# Changing a minibinder against a VapC family toxin

The target is a type II toxin-antitoxin system VapC family toxin from Pyrococcus kukulkanii.

Target sequence: MYDVNVFIYWLTSHPEFGKKAKMWIKRMERGGEYITSSLTLYEVAVIISGLVNKSLRDREFLEKTLTPLLEIQNLRIEPLLKQDFVNALSIAKKYKLDLEDSLHLSRGN

Starting binder sequence: MREMRRLVKRLKELRKKAKLSKNFRSFVEQILKNAEEFIREGGSSSSERSSILFALEQMIENSSEILKKQQ

Folding the sequences together gives this model.
Amino acid sequence: MYDVNVFIYWLTSHPEFGKKAKMWIKRMERGGEYITSSLTLYEVAVIISGLVNKSLRDREFLEKTLTPLLEIQNLRIEPLLKQDFVNALSIAKKYKLDLEDSLHLSRGN
Amino acid sequence: MREMRRLVKRLKELRKKAKLSKNFRSFVEQILKNAEEFIREGGSSSSERSSILFALEQMIENSSEILKKQQ
């Protein structure tokens, strides 16, 4: 699972964890294949909006928050598929996880 | 790059004028460090530029709000 917190620490320039997060982003951009889901984009937007007291209806905020993520080289952002939800329901039941965590696990995130 | 330098200057002014909490100031310092490093290295990563610009803009807005309430 690619950790949503890495993207949060990166975008906020977190004083403790931001440097390590920045190095992870740079590592991805230097080469290789990295995959995350579009669920990650939604989760980042929700968390950042809460941290900075912005509405998810604020179009400019959304664009400025998500643009850095959409520009990361070598990071593929894949859509959520019907099968991902089918798998997530099974995972949520088996491991007693909420939907969000189950979707990440079903994608191998 | 010219926009990033302008935002760095603005945030430095706000840091000096506004009475910022210790925790909030630590975010401001890290953002400024990231931005100045990116400028110094002649950074070309569009994702890093966009991330730094977002952080600068957001912190400028928040710092400006704090200063306004202190006046």

All structures and outcomes here are computed predictions, and none comes from measurement.

## K33E

Is K33E expected to be tolerated without loss of affinity?

Prediction: Yes, and affinity even improves over the starting design.

K33, in the binder's second helix, has no lasting target contact. Glutamate forms a salt bridge with target K19, so replacing a like charge with an opposite one probably explains the gain. Nearby, target K22 trades a salt bridge with binder E48 for a hydrogen bond with binder N34. This variant becomes the working design.

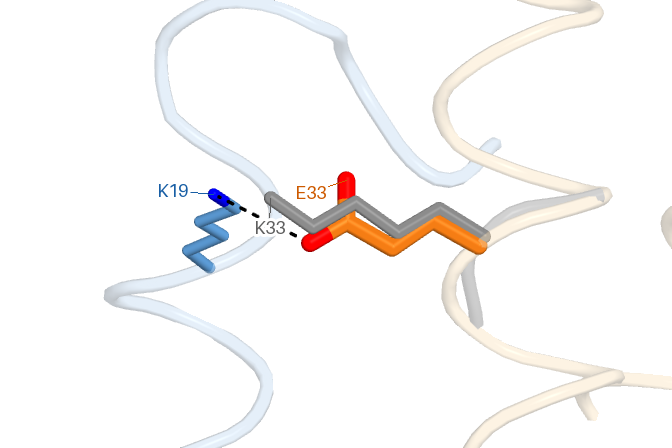
K33E beside target K19, with the old side chain gray, the new one orange and target residues blue. Throughout, dashed lines are the polar contacts of just the one model drawn; the text goes by what most predictions agree on, which may be fewer bonds.

## F27V + I31L + S47A

In which direction, if any, does F27V + I31L + S47A move predicted binding?

Prediction: Sharply downward.

In the second helix, V27 keeps target P15 but loses H14, while L31 still meets target S13. In the third, A47 gives up serine's hydrogen bond to target E29. Binder S26 and Q30 also lose packing, and new contacts from binder E41 and E48 do not compensate. Removing the ring at 27 may be responsible, but no change is isolated.

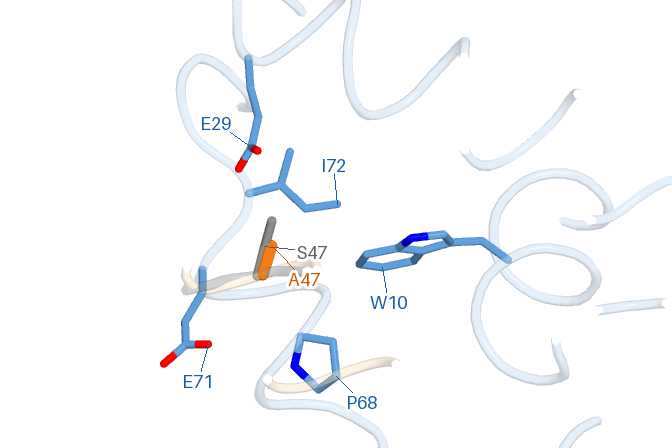
S47A with target W10, E29, P68, E71 and I72.

## F27W + A55L

Does F27W + A55L outperform the working design in modelled binding?

Prediction: No, it underperforms badly.

Binder F27 rests against target H14 and P15, while A55, in the third helix, only grazes target L11 and S13. Both replacements are larger and could crowd this region, but the variant has no reliable modelled placement to confirm that.

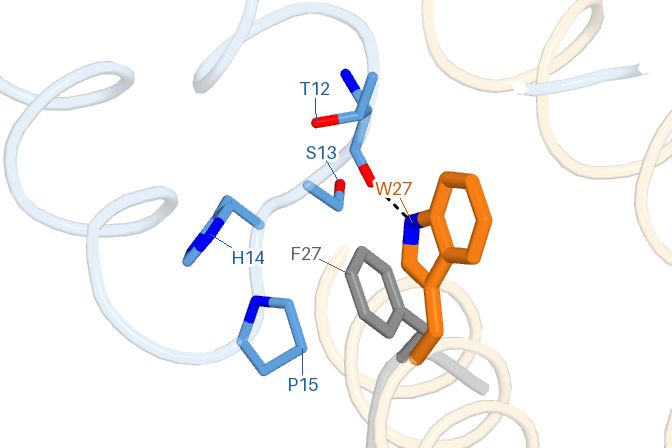
F27W with target T12, S13, H14 and P15.

## Q30G

Is Q30G expected to let the binder engage the target more strongly?

Prediction: No, less strongly.

Q30, in the second helix, lies against target S13, P15 and K19. Glycine merely brushes S13, although binder S51 gains a hydrogen bond to the target's W10 backbone. Lost packing and glycine's tendency to loosen helices are both plausible causes.

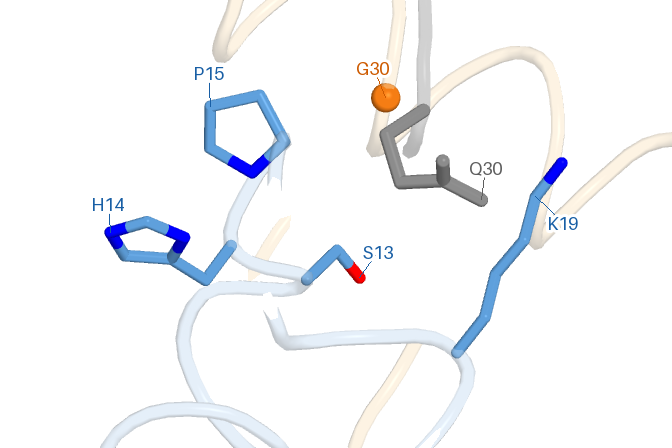
Q30G with target S13, H14, P15 and K19.

## E37V + S47V + E61L

Is E37V + S47V + E61L tolerated without loss of predicted affinity?

Prediction: No, much affinity is lost.

Binder E37 and E61 form salt bridges with target K22 and K54, and S47 hydrogen-bonds to target E29. Hydrophobic replacements can make none of these bonds, which may explain why no dependable complex emerges.

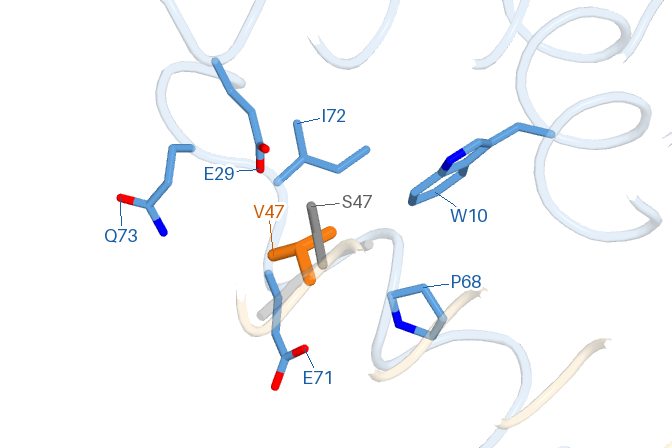
S47V laid onto the earlier design's pose, near target W10, E29, E71 and I72.

## S26W + Q30W

For S26W + Q30W, which way does computed binding shift, if at all?

Prediction: Downward, by a wide margin.

Binder S26 and Q30 sit one helical turn apart, both touching target P15. Two tryptophans may be too bulky here, though the variant's position on the target is too uncertain to tell.

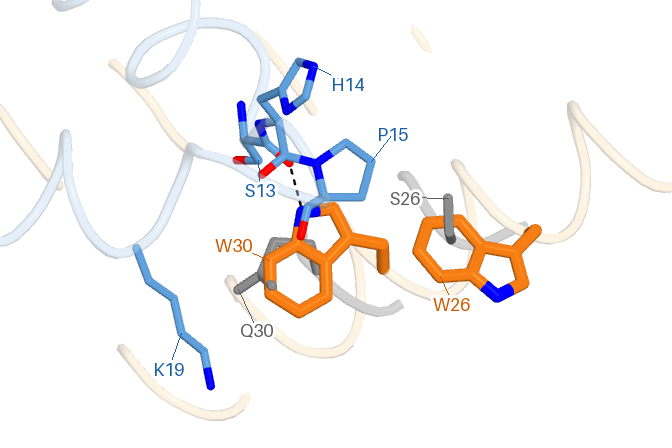
S26W and Q30W with target S13, H14, P15 and K19.

## E48S

Is E48S predicted to bind better than the working design?

Prediction: No, it binds far worse.

E48, in the third helix, only skims target W10, K22 and K26, yet serine leaves the binder without a trustworthy placement. Such faint contacts do not explain the loss, although attraction to the two lysines might matter.

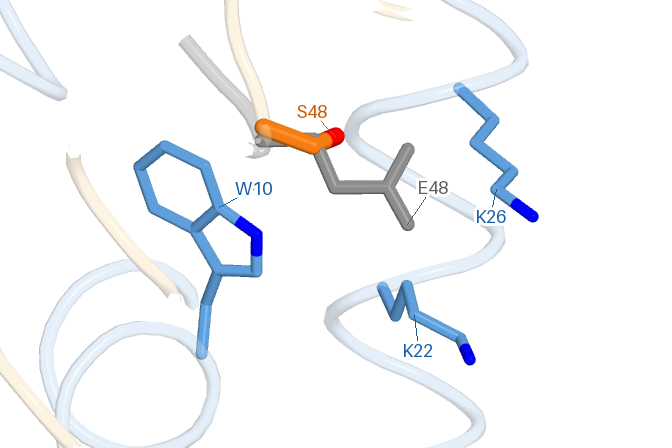
E48S laid onto the earlier design's pose, near target W10, K22 and K26.

## E37R + E57I + Q58S

Will E37R + E57I + Q58S strengthen modelled engagement with the target?

Prediction: No, it weakens it greatly.

Arginine puts a positive charge where E37 pairs with target K22. In the third helix, isoleucine cannot keep E57's salt bridge to target K64, and serine shortens the side chain that reaches target V52. Any of these could contribute, and the resulting complex is unresolved.

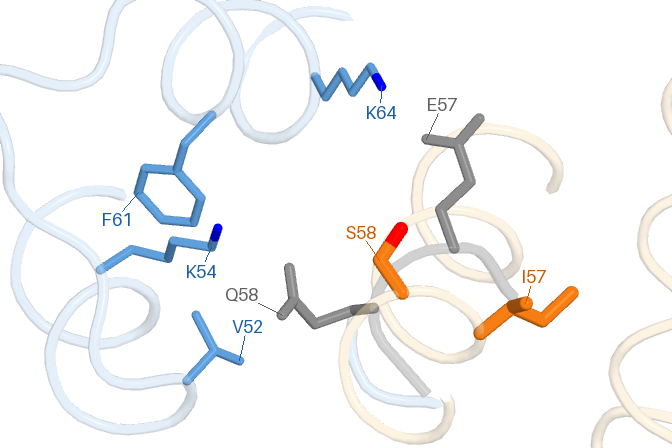
E57I and Q58S laid onto the earlier design's pose, near target V52, K54, F61 and K64.

## F27L

Is F27L expected to be tolerated with affinity intact?

Prediction: No, affinity falls steeply.

This change alone leaves no credible bound arrangement. Leucine is still hydrophobic, which suggests that the surface at target H14 and P15 needs the flat ring of binder F27. Aromatic rings often stack well on histidine and proline.

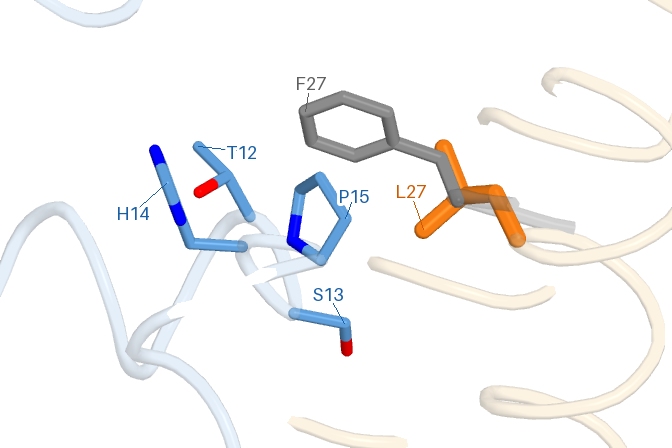
F27L with target T12, S13, H14 and P15.

## F27N + Q30R

What direction, if any, does predicted binding take with F27N + Q30R?

Prediction: Downward, with severe deterioration.

Asparagine removes the ring facing target H14 and P15, while arginine brings positive charge near target K19. The model cannot place this variant with confidence. Given F27L, losing the ring may be enough.

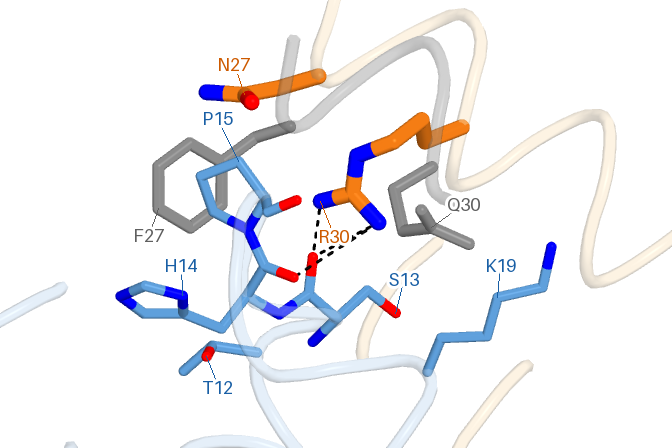
F27N and Q30R with target T12, S13, H14, P15 and K19.

## E48P + E57F

Does E48P + E57F surpass the working design in computed binding?

Prediction: No, it falls far short.

Proline may distort the third helix at 48, where serine is also unfavorable. Phenylalanine removes the charge that pairs E57 with target K64. No convincing complex is obtained, and the two effects cannot be separated.

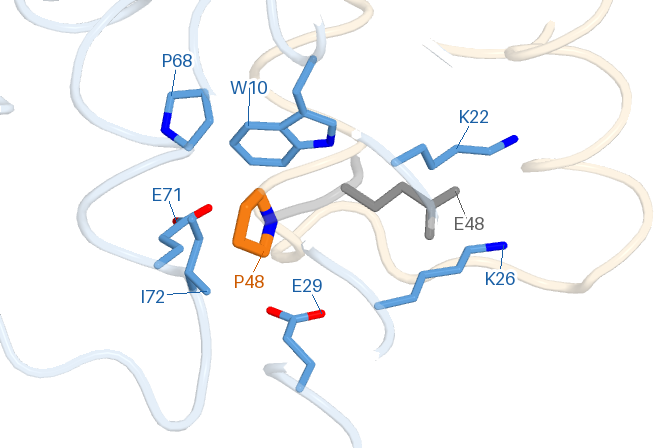
E48P laid onto the earlier design's pose, near target W10, K22 and K26.

## S46K + S47A

Is the binder expected to engage the target more strongly with S46K + S47A?

Prediction: Yes, more strongly.

Early in the third helix, S46 hardly reaches target E71, whereas lysine lies against it and forms a salt bridge. A47 loses the hydrogen bond to target E29 but stays nestled against W10, E71 and I72. Binder E48 gains a hydrogen bond to target W10 and packing on K22, as in the earlier variant containing S47A. The new charge pair plausibly helps, but neither change is tested alone. Both join K33E in the working design.

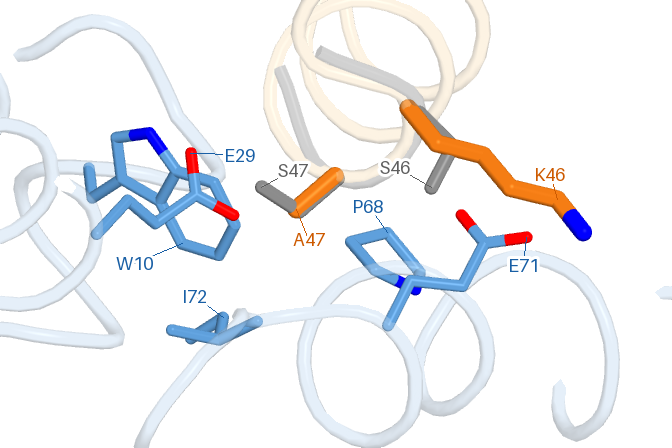
S46K and S47A with target W10, E29, P68, E71 and I72.

## Q30M

Is Q30M tolerated without loss of modelled affinity?

Prediction: Yes, with affinity about unchanged.

In the current working design, Q30 touches target S13 and P15. Methionine keeps both and reaches K19, without clear benefit. Its similar length and flexibility probably let it stand in for glutamine. The working design keeps Q30.

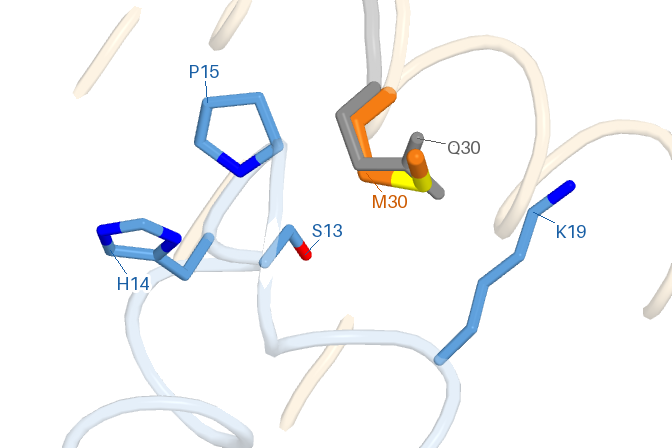
Q30M with target S13, H14, P15 and K19.

## Q30M + A55S

For Q30M + A55S, what is the direction of any shift in predicted binding?

Prediction: There is no clear shift.

M30 makes the same contacts as before. S55 turns alanine's glancing contact into hydrogen bonds with the target's L11 backbone and S13. However, binder N34 loses its bond to S13, and binder K46 its salt bridge to target E71. Gains and losses may cancel, and the working design stands.

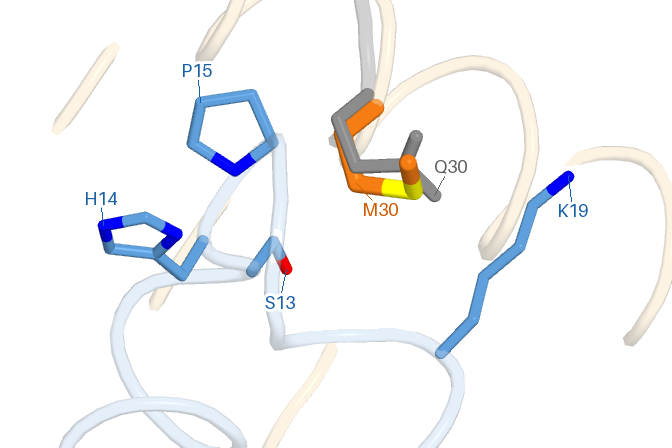
Q30M with target S13, H14, P15 and K19.

## F27Y + Q30M + M59Y

Is F27Y + Q30M + M59Y predicted to outperform the working design at binding?

Prediction: Yes, it outperforms.

Y27 preserves the ring against target H14 and P15 and also reaches T12, while M30 adds K19. In the third helix, M59 has no persistent target contact, but tyrosine hydrogen-bonds to the target's T12 backbone. Since Q30M alone is neutral, one or both tyrosines probably supply the gain. All three changes enter the working design.

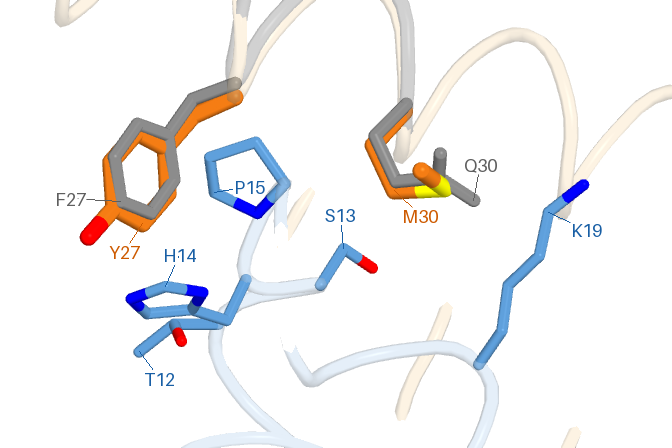
F27Y and Q30M with target T12, S13, H14, P15 and K19.

## M30Y + N34E + A55V

Will M30Y + N34E + A55V make computed engagement with the target stronger?

Prediction: No, much weaker.

Y30 adds contacts with target H14 and G18 and a hydrogen bond to the K19 backbone. E34 exchanges asparagine's hydrogen bond to target S13 for a salt bridge with K22, and V55 settles against target L11. Binder E33 loses its salt bridge to K19. The lost bonds may matter, but with so much contact gained, they do not readily explain a drop this large.

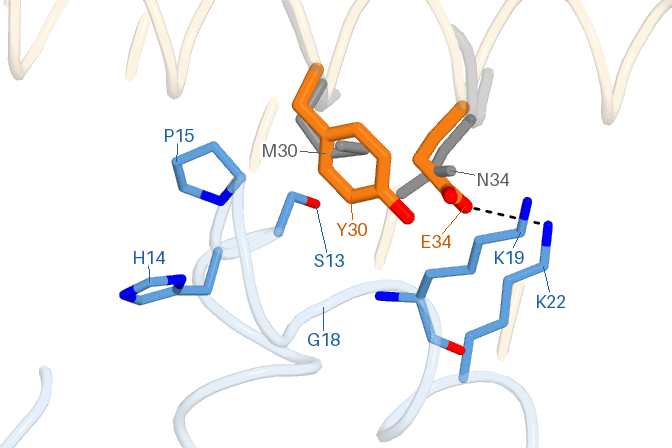
M30Y and N34E with target S13, H14, P15, G18, K19 and K22.

## Y27R + E33D + E61L

Is Y27R + E33D + E61L expected to be tolerated without sacrificing affinity?

Prediction: No, the loss is large.

R27 retains only target P15. The shorter D33 no longer bridges to target K19, and uncharged L61 forfeits the salt bridge to target K54. Binder N34 shifts from target S13 to K22, and binder Q58 leaves target V52. The damage may well be shared among the changes.

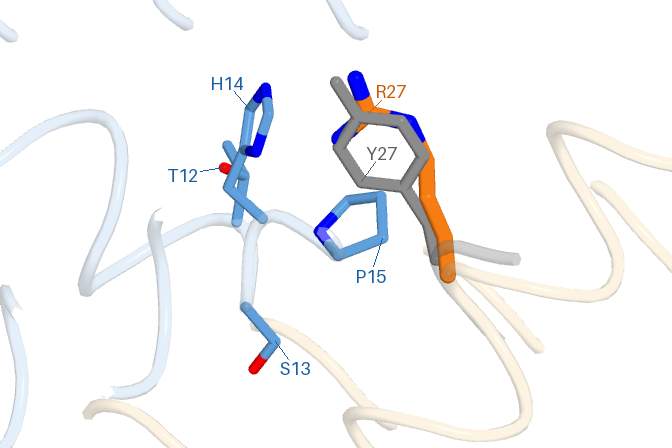
Y27R with target T12, S13, H14 and P15.

## What this target wants from a binder

The best design carries F27Y + Q30M + K33E + S46K + S47A + M59Y. It is predicted to bind far better than the starting design, with a confidently modelled interface.

Final binder sequence: MREMRRLVKRLKELRKKAKLSKNFRSYVEMILENAEEFIREGGSSKAERSSILFALEQYIENSSEILKKQQ

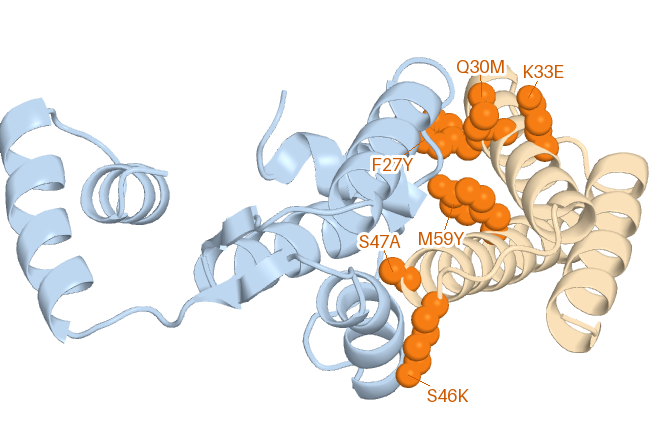
The final complex, with the target pale blue, the binder pale orange and side chains that differ from the start as orange spheres.

In the binder's second helix, the predictions favor phenylalanine or tyrosine at 27 against target H14 and P15, with flexible glutamine or methionine at 30. In the third, they favor keeping E48 and accept a small residue at 47 beside target W10. Tyrosine at 59, reaching the target's T12 backbone, may help. Binder F54 lies against target I48, F61, K64 and T65, though no variant tests it.

The favored designs also match charges: binder E33, E37, E57 and E61 meet target K19, K22, K64 and K54, respectively, and binder K46 meets target E71. Of these, only E33 is tested alone.

The predictions argue against leucine at 27, glycine at 30 and serine at 48. Less certainly, because the changes come in combination, they disfavor removing those salt bridges or placing tryptophan around target P15. Extra contacts alone do not ensure better predicted binding.